# A nanobody against the strand of a PepSY domain

An arginine flanked by a glutamate and a serine sits on an accessible β-strand of our target, a PepSY domain-containing protein from Halobacteria. It offers a binder both a charged side chain and a stretch of backbone for hydrogen bonding. We followed a nanobody (VHH) through a series of single mutations around this site. Nothing here was measured: the structures were predicted, and each effect reflects a computed assessment of the modelled interface.

Target sequence: MVDVPDEETAAEIAERYAEAECTGQFGTVTDVGKQDAEWVVAFETHTFSETYTHRVRITERVGNVIAHERSSRFE

Starting nanobody: EVQLVESGGGLVQPGGSLRLSCTASGMVRNILAMGWYRQAPGNQRELAATISGGGILNYADSVKGRFTISRDKNTVYLQMNSLKPEDTAVYYCHLHIRKTRLWEVHYWGQGTQVTVSS

A model of the two together, with the target as the first chain:
């Protein structure tokens, strides 16, 4: 029995994470995949001037976000 | 890839002390910050203490004077003294790195429970 059995649940966890931890308004989920008992959700957040891209890694069994990559504004 | 291994939580009486530790292993580079966040039931996760790559310390007002953060390379420690019931929470190790010029990564530990109860 796992806490994150499907893509919809993974996407919901990513959205809650983004609302708590990310700059900008949650926009859209661009990809959901699963590998080795972990979900990877790609999504965007938006400010009035920028779009940030994000990927979060979520454990299937418990639903913990264990890694979060986002685009950096420095070049 | 990076793994975080946390330890040191537990049950203590008010006024007691605990020391948390967290070691980052794997491809650890360009550390921007390491530290501890905590989450009590029904609340959002909040910063407890962080130390930047350059050694700048940041504490939540609620823990100043009671908690001390320190770092030795890829291991971060949180000394928690004069613990109060309000400190009861799951404490998550956090690592913030710059992976490339364009990408930053945040890693989160599995969390360790700290319970302060009479």
């Amino acid at each position: 029995m796992v806490d994150v059995p499907d893509e919809e649940t993974a996407a919901e966890i990513a959205e809650r994470y983004a609302e708590a931890e990310c700059t900008g308004q949650f926009g859209t989920v661009t990809d959901v995949g699963k590998q080795d008992a972990e979900w990877v959700v790609a999504f965007e957040t938006h400010t009035f001037s920028e779009t940030y891209t994000h990927r979060v890694r979520i454990t299937e069994r418990v639903g913990n976000v264990i890694a979060h990559e986002r685009s950096s504004r420095f070049e | 890839e990076v793994q975080l291994v946390e330890s040191g939580g537990g049950l203590v009486q008010p006024g007691g002390s605990l020391r948390l530790s967290c070691t980052a292993s794997g491809m650890v580079r360009n550390i921007l910050a390491m530290g501890w966040y905590r989450q009590a039931p029904g609340n959002q996760r909040e910063l407890a203490a962080t130390i930047s790559g350059g050694g700048i310390l940041n504490y939540a007002d609620s823990v100043k004077g009671r908690f001390t953060i320190s770092r030795d390379k890829n291991t971060v420690y949180l000394q928690m003294n004069s613990l109060k019931p309000e400190d009861t929470a799951v404490y998550y190790c956090h690592l913030h790195i710059r992976k490339t010029r364009l990408w930053e990564v945040h890693y989160w530990g599995q969390g360790t429970q700290v319970t302060v109860s009479s």

Residues are numbered sequentially along each chain, without an antibody numbering scheme.

In the starting model, the nanobody's CDR3 ran alongside the target strand that carries this arginine, R70. Binder residues L102, E104, H106 and W108 made backbone hydrogen bonds with target residues S72, R70, H68 and I66, respectively, as neighbouring strands do in a β-sheet. The binder's framework also reached a target helix, with R45 forming a salt bridge to E21 and W108 a hydrogen bond to Y17.

Each variant was compared with the working design, meaning the best design up to that point. At first this was the starting nanobody.

## CDR3 and the target strand

Our model estimated that R98->N, in CDR3, diminished binding. The binder's arginine had formed a hydrogen bond with target S72, whereas asparagine kept no lasting contact with the target. Asparagine can also donate hydrogen bonds, but it is much shorter and probably could not span the gap. We kept R98.

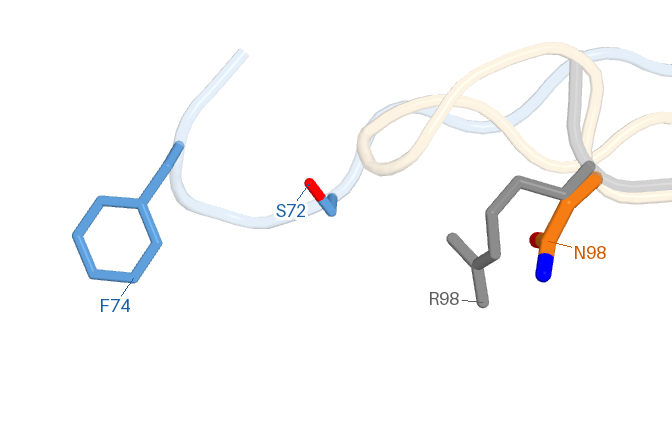
R98->N near target S72 and F74, with the old side chain in gray, the new one in orange and target residues in blue. Each close-up shows one of several predicted models, with close polar atoms joined by dashes; only those that persist from model to model count as bonds in the text.

Scoring Y107->M, at the end of CDR3, suggested poorer binding to the target. The tyrosine had rested against target A67, and with methionine the complex could not be modelled with confidence. A small residue such as alanine leaves room for a broad ring to lie over the strand, and a flexible methionine may have been a poor substitute for that flat surface.

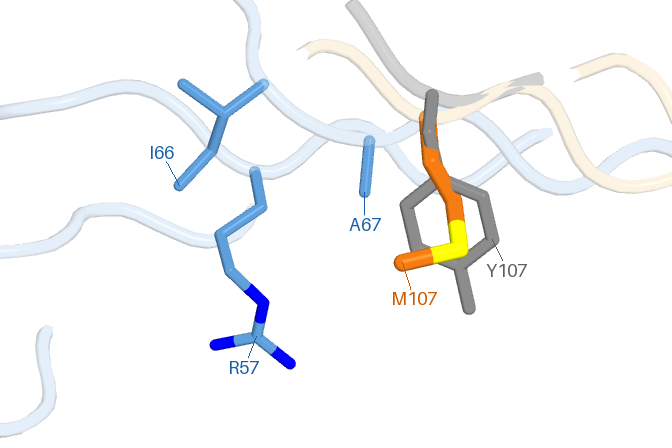
Y107->M beside target R57, I66 and A67.

The E104->K variant, in mid-CDR3, showed greatly reduced predicted binding. The glutamate had paired with target R70 through both its backbone and a salt bridge, while also leaning on S72. The lysine variant gave no reliable arrangement of the two proteins. The likely reason is that reversing the charge removed an attraction and put a positive group near the arginine.

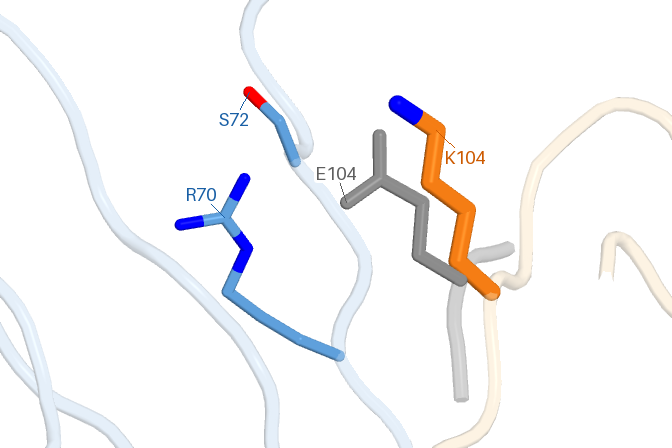
E104->K beside target R70 and S72.

The W103->I variant, one position earlier, probably bound more strongly, according to the prediction. Tryptophan had spread across target E69, R70 and S71, and isoleucine retained the contacts with E69 and S71. The large ring was therefore dispensable. A compact side chain may have fitted this polar surface more easily, and isoleucine's β-branching also favors an extended backbone. W103->I entered the working design.

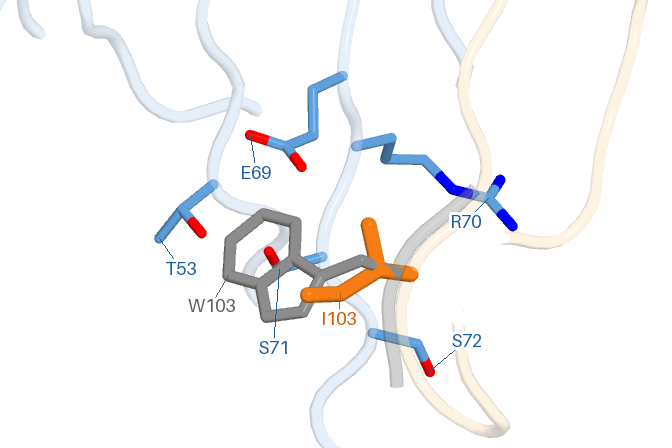
W103->I among target T53, E69, R70, S71 and S72.

Our model estimated that L102->S, also in CDR3, left binding about the same. In the working design, leucine made a backbone hydrogen bond with target S72 and lay against F74 and E75. Serine lost the F74 contact but preserved the rest. This suggested that the position contributed mainly through its backbone. With no clear gain, L102 stayed.

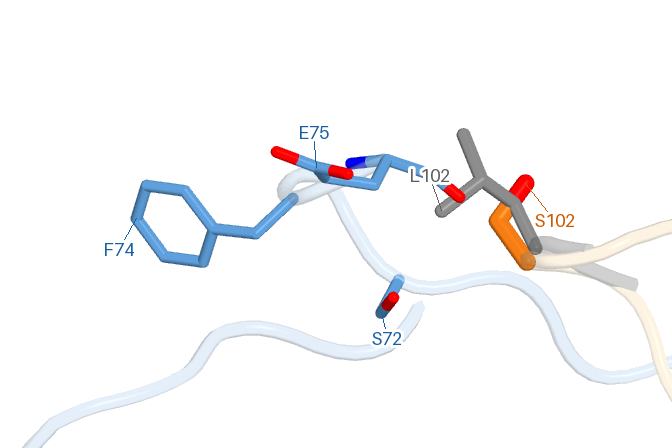
L102->S beside target S72, F74 and E75.

## The CDR3 face opposite target E69

Scoring V105->H suggested much poorer binding to the target. Histidine lay against target E69, as valine had, but the salt bridge between binder K99 and E69 disappeared. The larger, more polar ring may have disturbed the surroundings of that charge pair. A mutation can thus keep its own contact while costing a neighbour one.

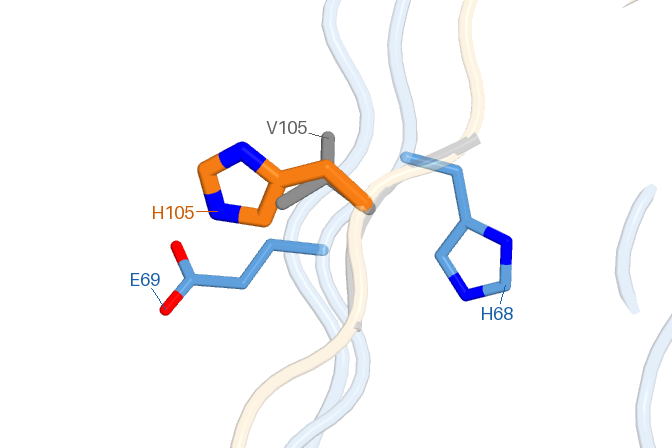
V105->H beside target H68 and E69.

The I103->D variant showed essentially unchanged predicted binding. Isoleucine had touched target E69 and S71. Aspartate stayed against S71, added a hydrogen bond to it and formed a salt bridge with R73, but it also brought a negative charge close to E69. These gains and the repulsion may have cancelled. Two chemically different residues, both smaller than tryptophan, therefore served about equally well here, and we retained I103.

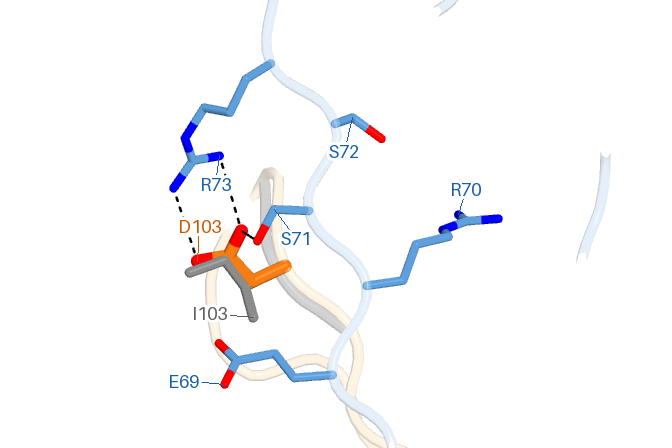
I103->D among target E69, R70, S71, S72 and R73.

The V105->T variant was predicted to bind less strongly. Threonine has nearly the shape of valine and still sat against target E69, so the contacts alone did not explain the loss. The mutation replaced a methyl group with a hydroxyl, which may have been costly to shield from water at this position.

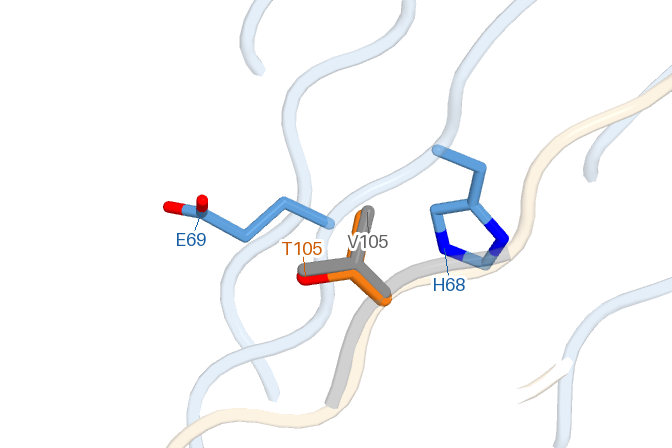
V105->T beside target H68 and E69.

Our model estimated that V105->S diminished binding. Where valine had fitted against target E69, serine only grazed H68 and E69. Binder W108 picked up contacts with target V65 and I66, but the variant still fell short. Serine lacks both the branching and the nonpolar surface of valine, and probably filled the space poorly.

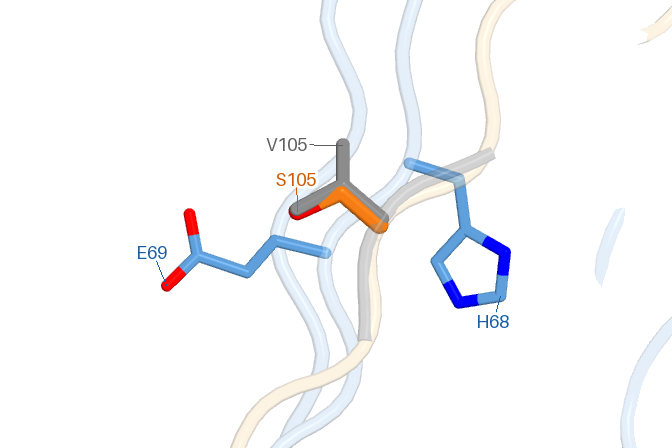
V105->S beside target H68 and E69.

## Along CDR3, from target A67 to E75

Scoring Y107->E suggested far poorer binding to the target. In place of a complex with tyrosine covering target A67, the prediction gave no dependable binding geometry. Glutamate has no ring, and its carboxylate prefers water to an alanine methyl group, which plausibly made it a poor fit.

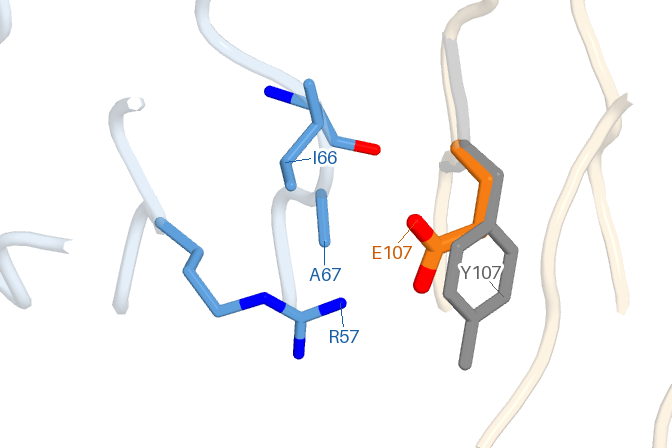
Y107->E laid onto the earlier design's pose, with target R57, I66 and A67.

The V105->N variant showed sharply reduced predicted binding. Valine had nestled against target E69, but with asparagine the model could not settle on how the proteins met. All four replacements at this position were more polar than valine, and all fared worse. We inferred that it favored a compact, nonpolar side chain, even though the adjacent target residue was charged.

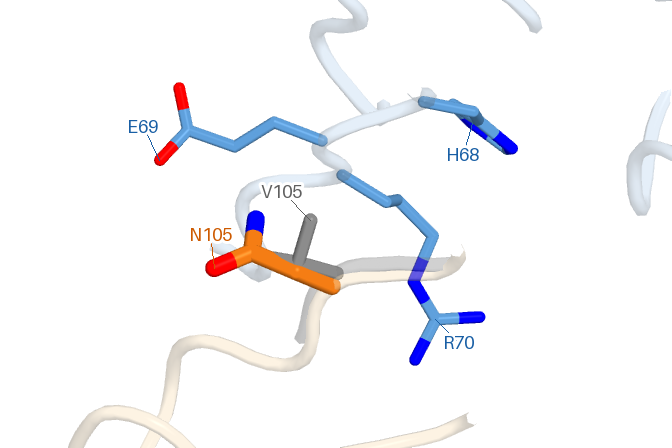
V105->N laid onto the earlier design's pose, with target H68, E69 and R70.

The R101->K variant, in CDR3, probably bound about as strongly in the model. Arginine had only brushed target F74 and E75, and lysine made no persistent contact. The swap preserved the positive charge and apparently had little to disrupt. R101 remained in the working design.

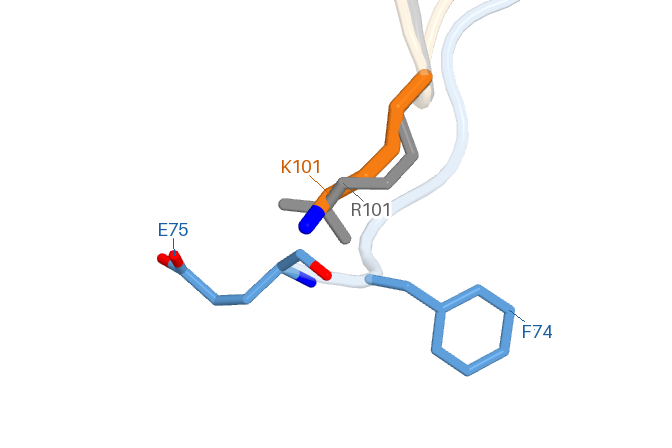
R101->K near target F74 and E75.

Our model estimated that K99->R, two residues earlier, weakened binding. Both side chains formed a salt bridge with target E69, so the contacts offered no explanation. Arginine's broad, planar end may have fitted less well than lysine's small amino group. Conserving a charge does not guarantee an equivalent residue, and we kept K99.

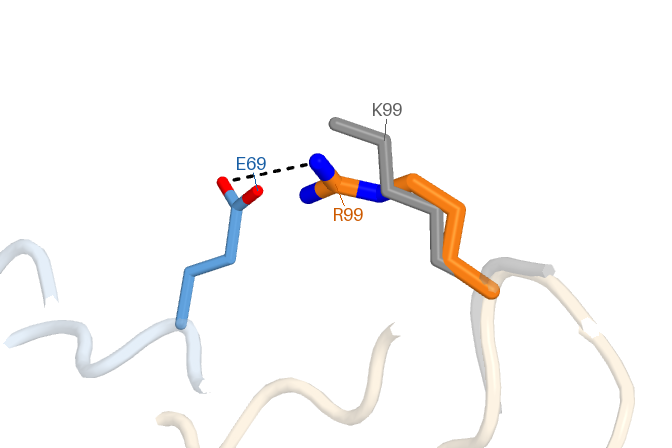
K99->R beside target E69.

## CDR1

Scoring L32->E, in CDR1, suggested better binding to the target. Neither leucine nor glutamate maintained contact with the target, so no direct interaction accounted for the gain. An indirect effect on the nanobody's loops was possible but unproven. L32->E was carried forward, giving a working design with L32->E + W103->I.

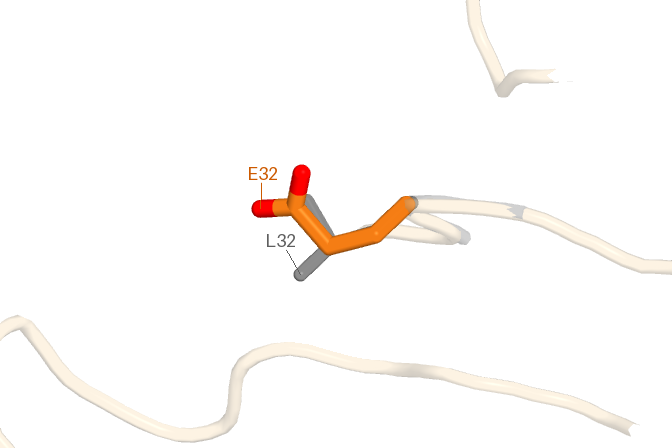
L32->E, with no target residue close enough to be drawn.

## The strand from target I66 to R70

The E104->A variant showed much lower predicted binding. Glutamate had held target R70 by backbone hydrogen bonding and a salt bridge, and the alanine variant could not be placed confidently on the target. Alanine can make the same backbone bonds and introduces no repulsion, so the loss pointed to the glutamate side chain itself.

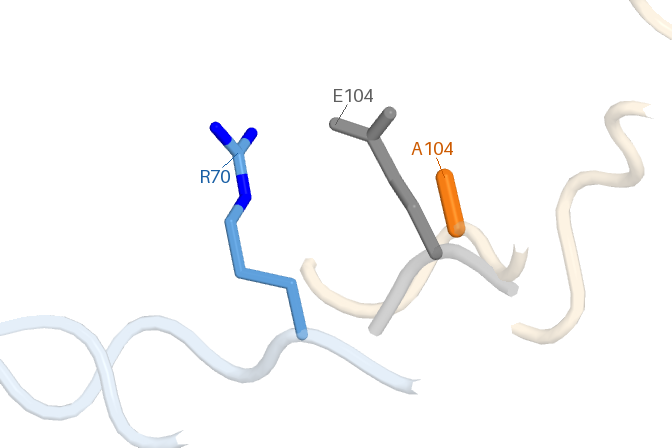
E104->A laid onto the earlier design's pose, with target R70.

The Y107->V variant was expected to bind far less strongly. Tyrosine had lain over target A67, whereas valine made only glancing contact with I66 and A67. Valine is nonpolar and well suited to strands, but it seemed too short to cover this patch.

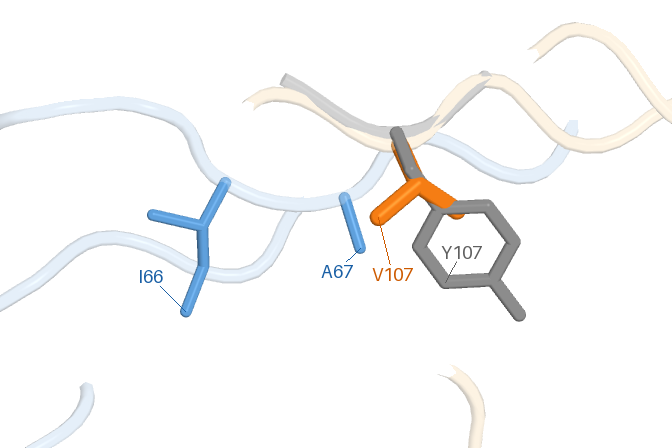
Y107->V beside target I66 and A67.

Our model estimated that Y107->R greatly diminished binding. With arginine replacing the ring that had covered target A67, no trustworthy complex emerged. Length alone was evidently insufficient. Methionine, glutamate, valine and arginine differ widely in size and charge, but none is aromatic, which made the missing ring the simplest shared explanation.

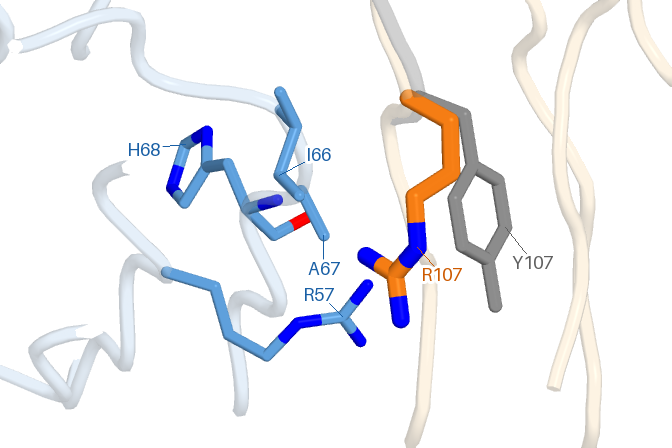
Y107->R laid onto the earlier design's pose, with target R57, I66, A67 and H68.

Scoring E104->N suggested much poorer binding to the target. Asparagine is polar, but it is shorter than glutamate and uncharged, so it could not reproduce the salt bridge with target R70. The placement of the nanobody again became uncertain. Together with the lysine and alanine variants, this implied that the position depended on a negative charge within reach of R70.

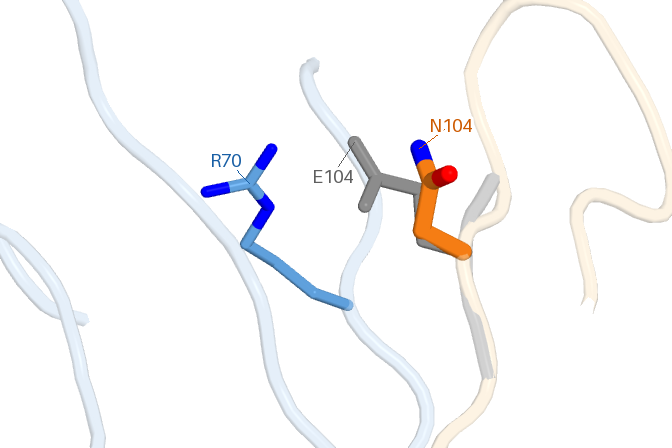
E104->N laid onto the earlier design's pose, with target R70.

The H106->F variant, in CDR3, showed greatly improved predicted binding. Histidine had made a backbone hydrogen bond with target H68 and rested against that residue. Phenylalanine preserved both interactions and extended its contact to R70, while binder W108 gained contact with target E21. Since alternate side chains of a strand point the same way, H68 and R70 present a shared surface, which the slightly larger, less polar ring probably covered better. H106->F joined the working design.

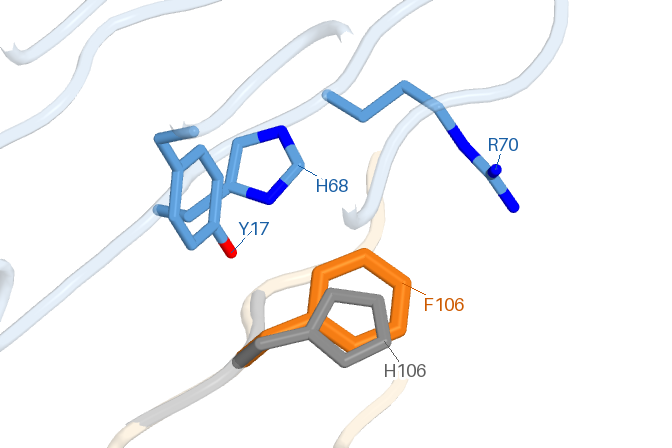
H106->F among target Y17, H68 and R70.

## The whole interface

The best design overall carried L32->E + W103->I + H106->F. Its predicted binding was far better than that of the starting nanobody, and its interface was modelled with confidence.

Final nanobody: EVQLVESGGGLVQPGGSLRLSCTASGMVRNIEAMGWYRQAPGNQRELAATISGGGILNYADSVKGRFTISRDKNTVYLQMNSLKPEDTAVYYCHLHIRKTRLIEVFYWGQGTQVTVSS

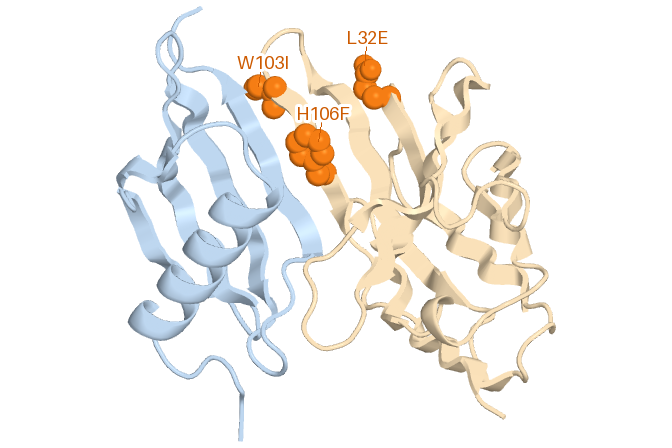
The whole final complex, with the target in pale blue, the binder in pale orange and the side chains that differ from the start as orange spheres.

The predictions favored a binder that paired its backbone with the target strand, using positions 102, 104, 106 and 108 against target S72, R70, H68 and I66. Framework contacts surrounded this pairing in the final model: binder W108 met target Y17 and E21, and binder R45 and E1 formed salt bridges with E21 and R57, respectively. Those framework residues were never varied, so their individual contributions remained unknown.

Along CDR3, the predictions favored glutamate at 104 to pair with target R70, phenylalanine at 106 across H68 and R70, and the aromatic tyrosine at 107 over A67. Target E69 was best served by lysine at binder position 99 and a compact, nonpolar valine at 105, and arginine was preferred to asparagine at 98. Position 103 did better with a side chain smaller than tryptophan, while 102 tolerated serine and 101 tolerated lysine, although R101 did form a salt bridge with target E75 in the final model. Glutamate at 32 was favored for reasons the contacts did not reveal.

Above all, the predictions argued against removing or reversing the charge at 104, giving up the ring at 107, and placing a polar side chain at 105.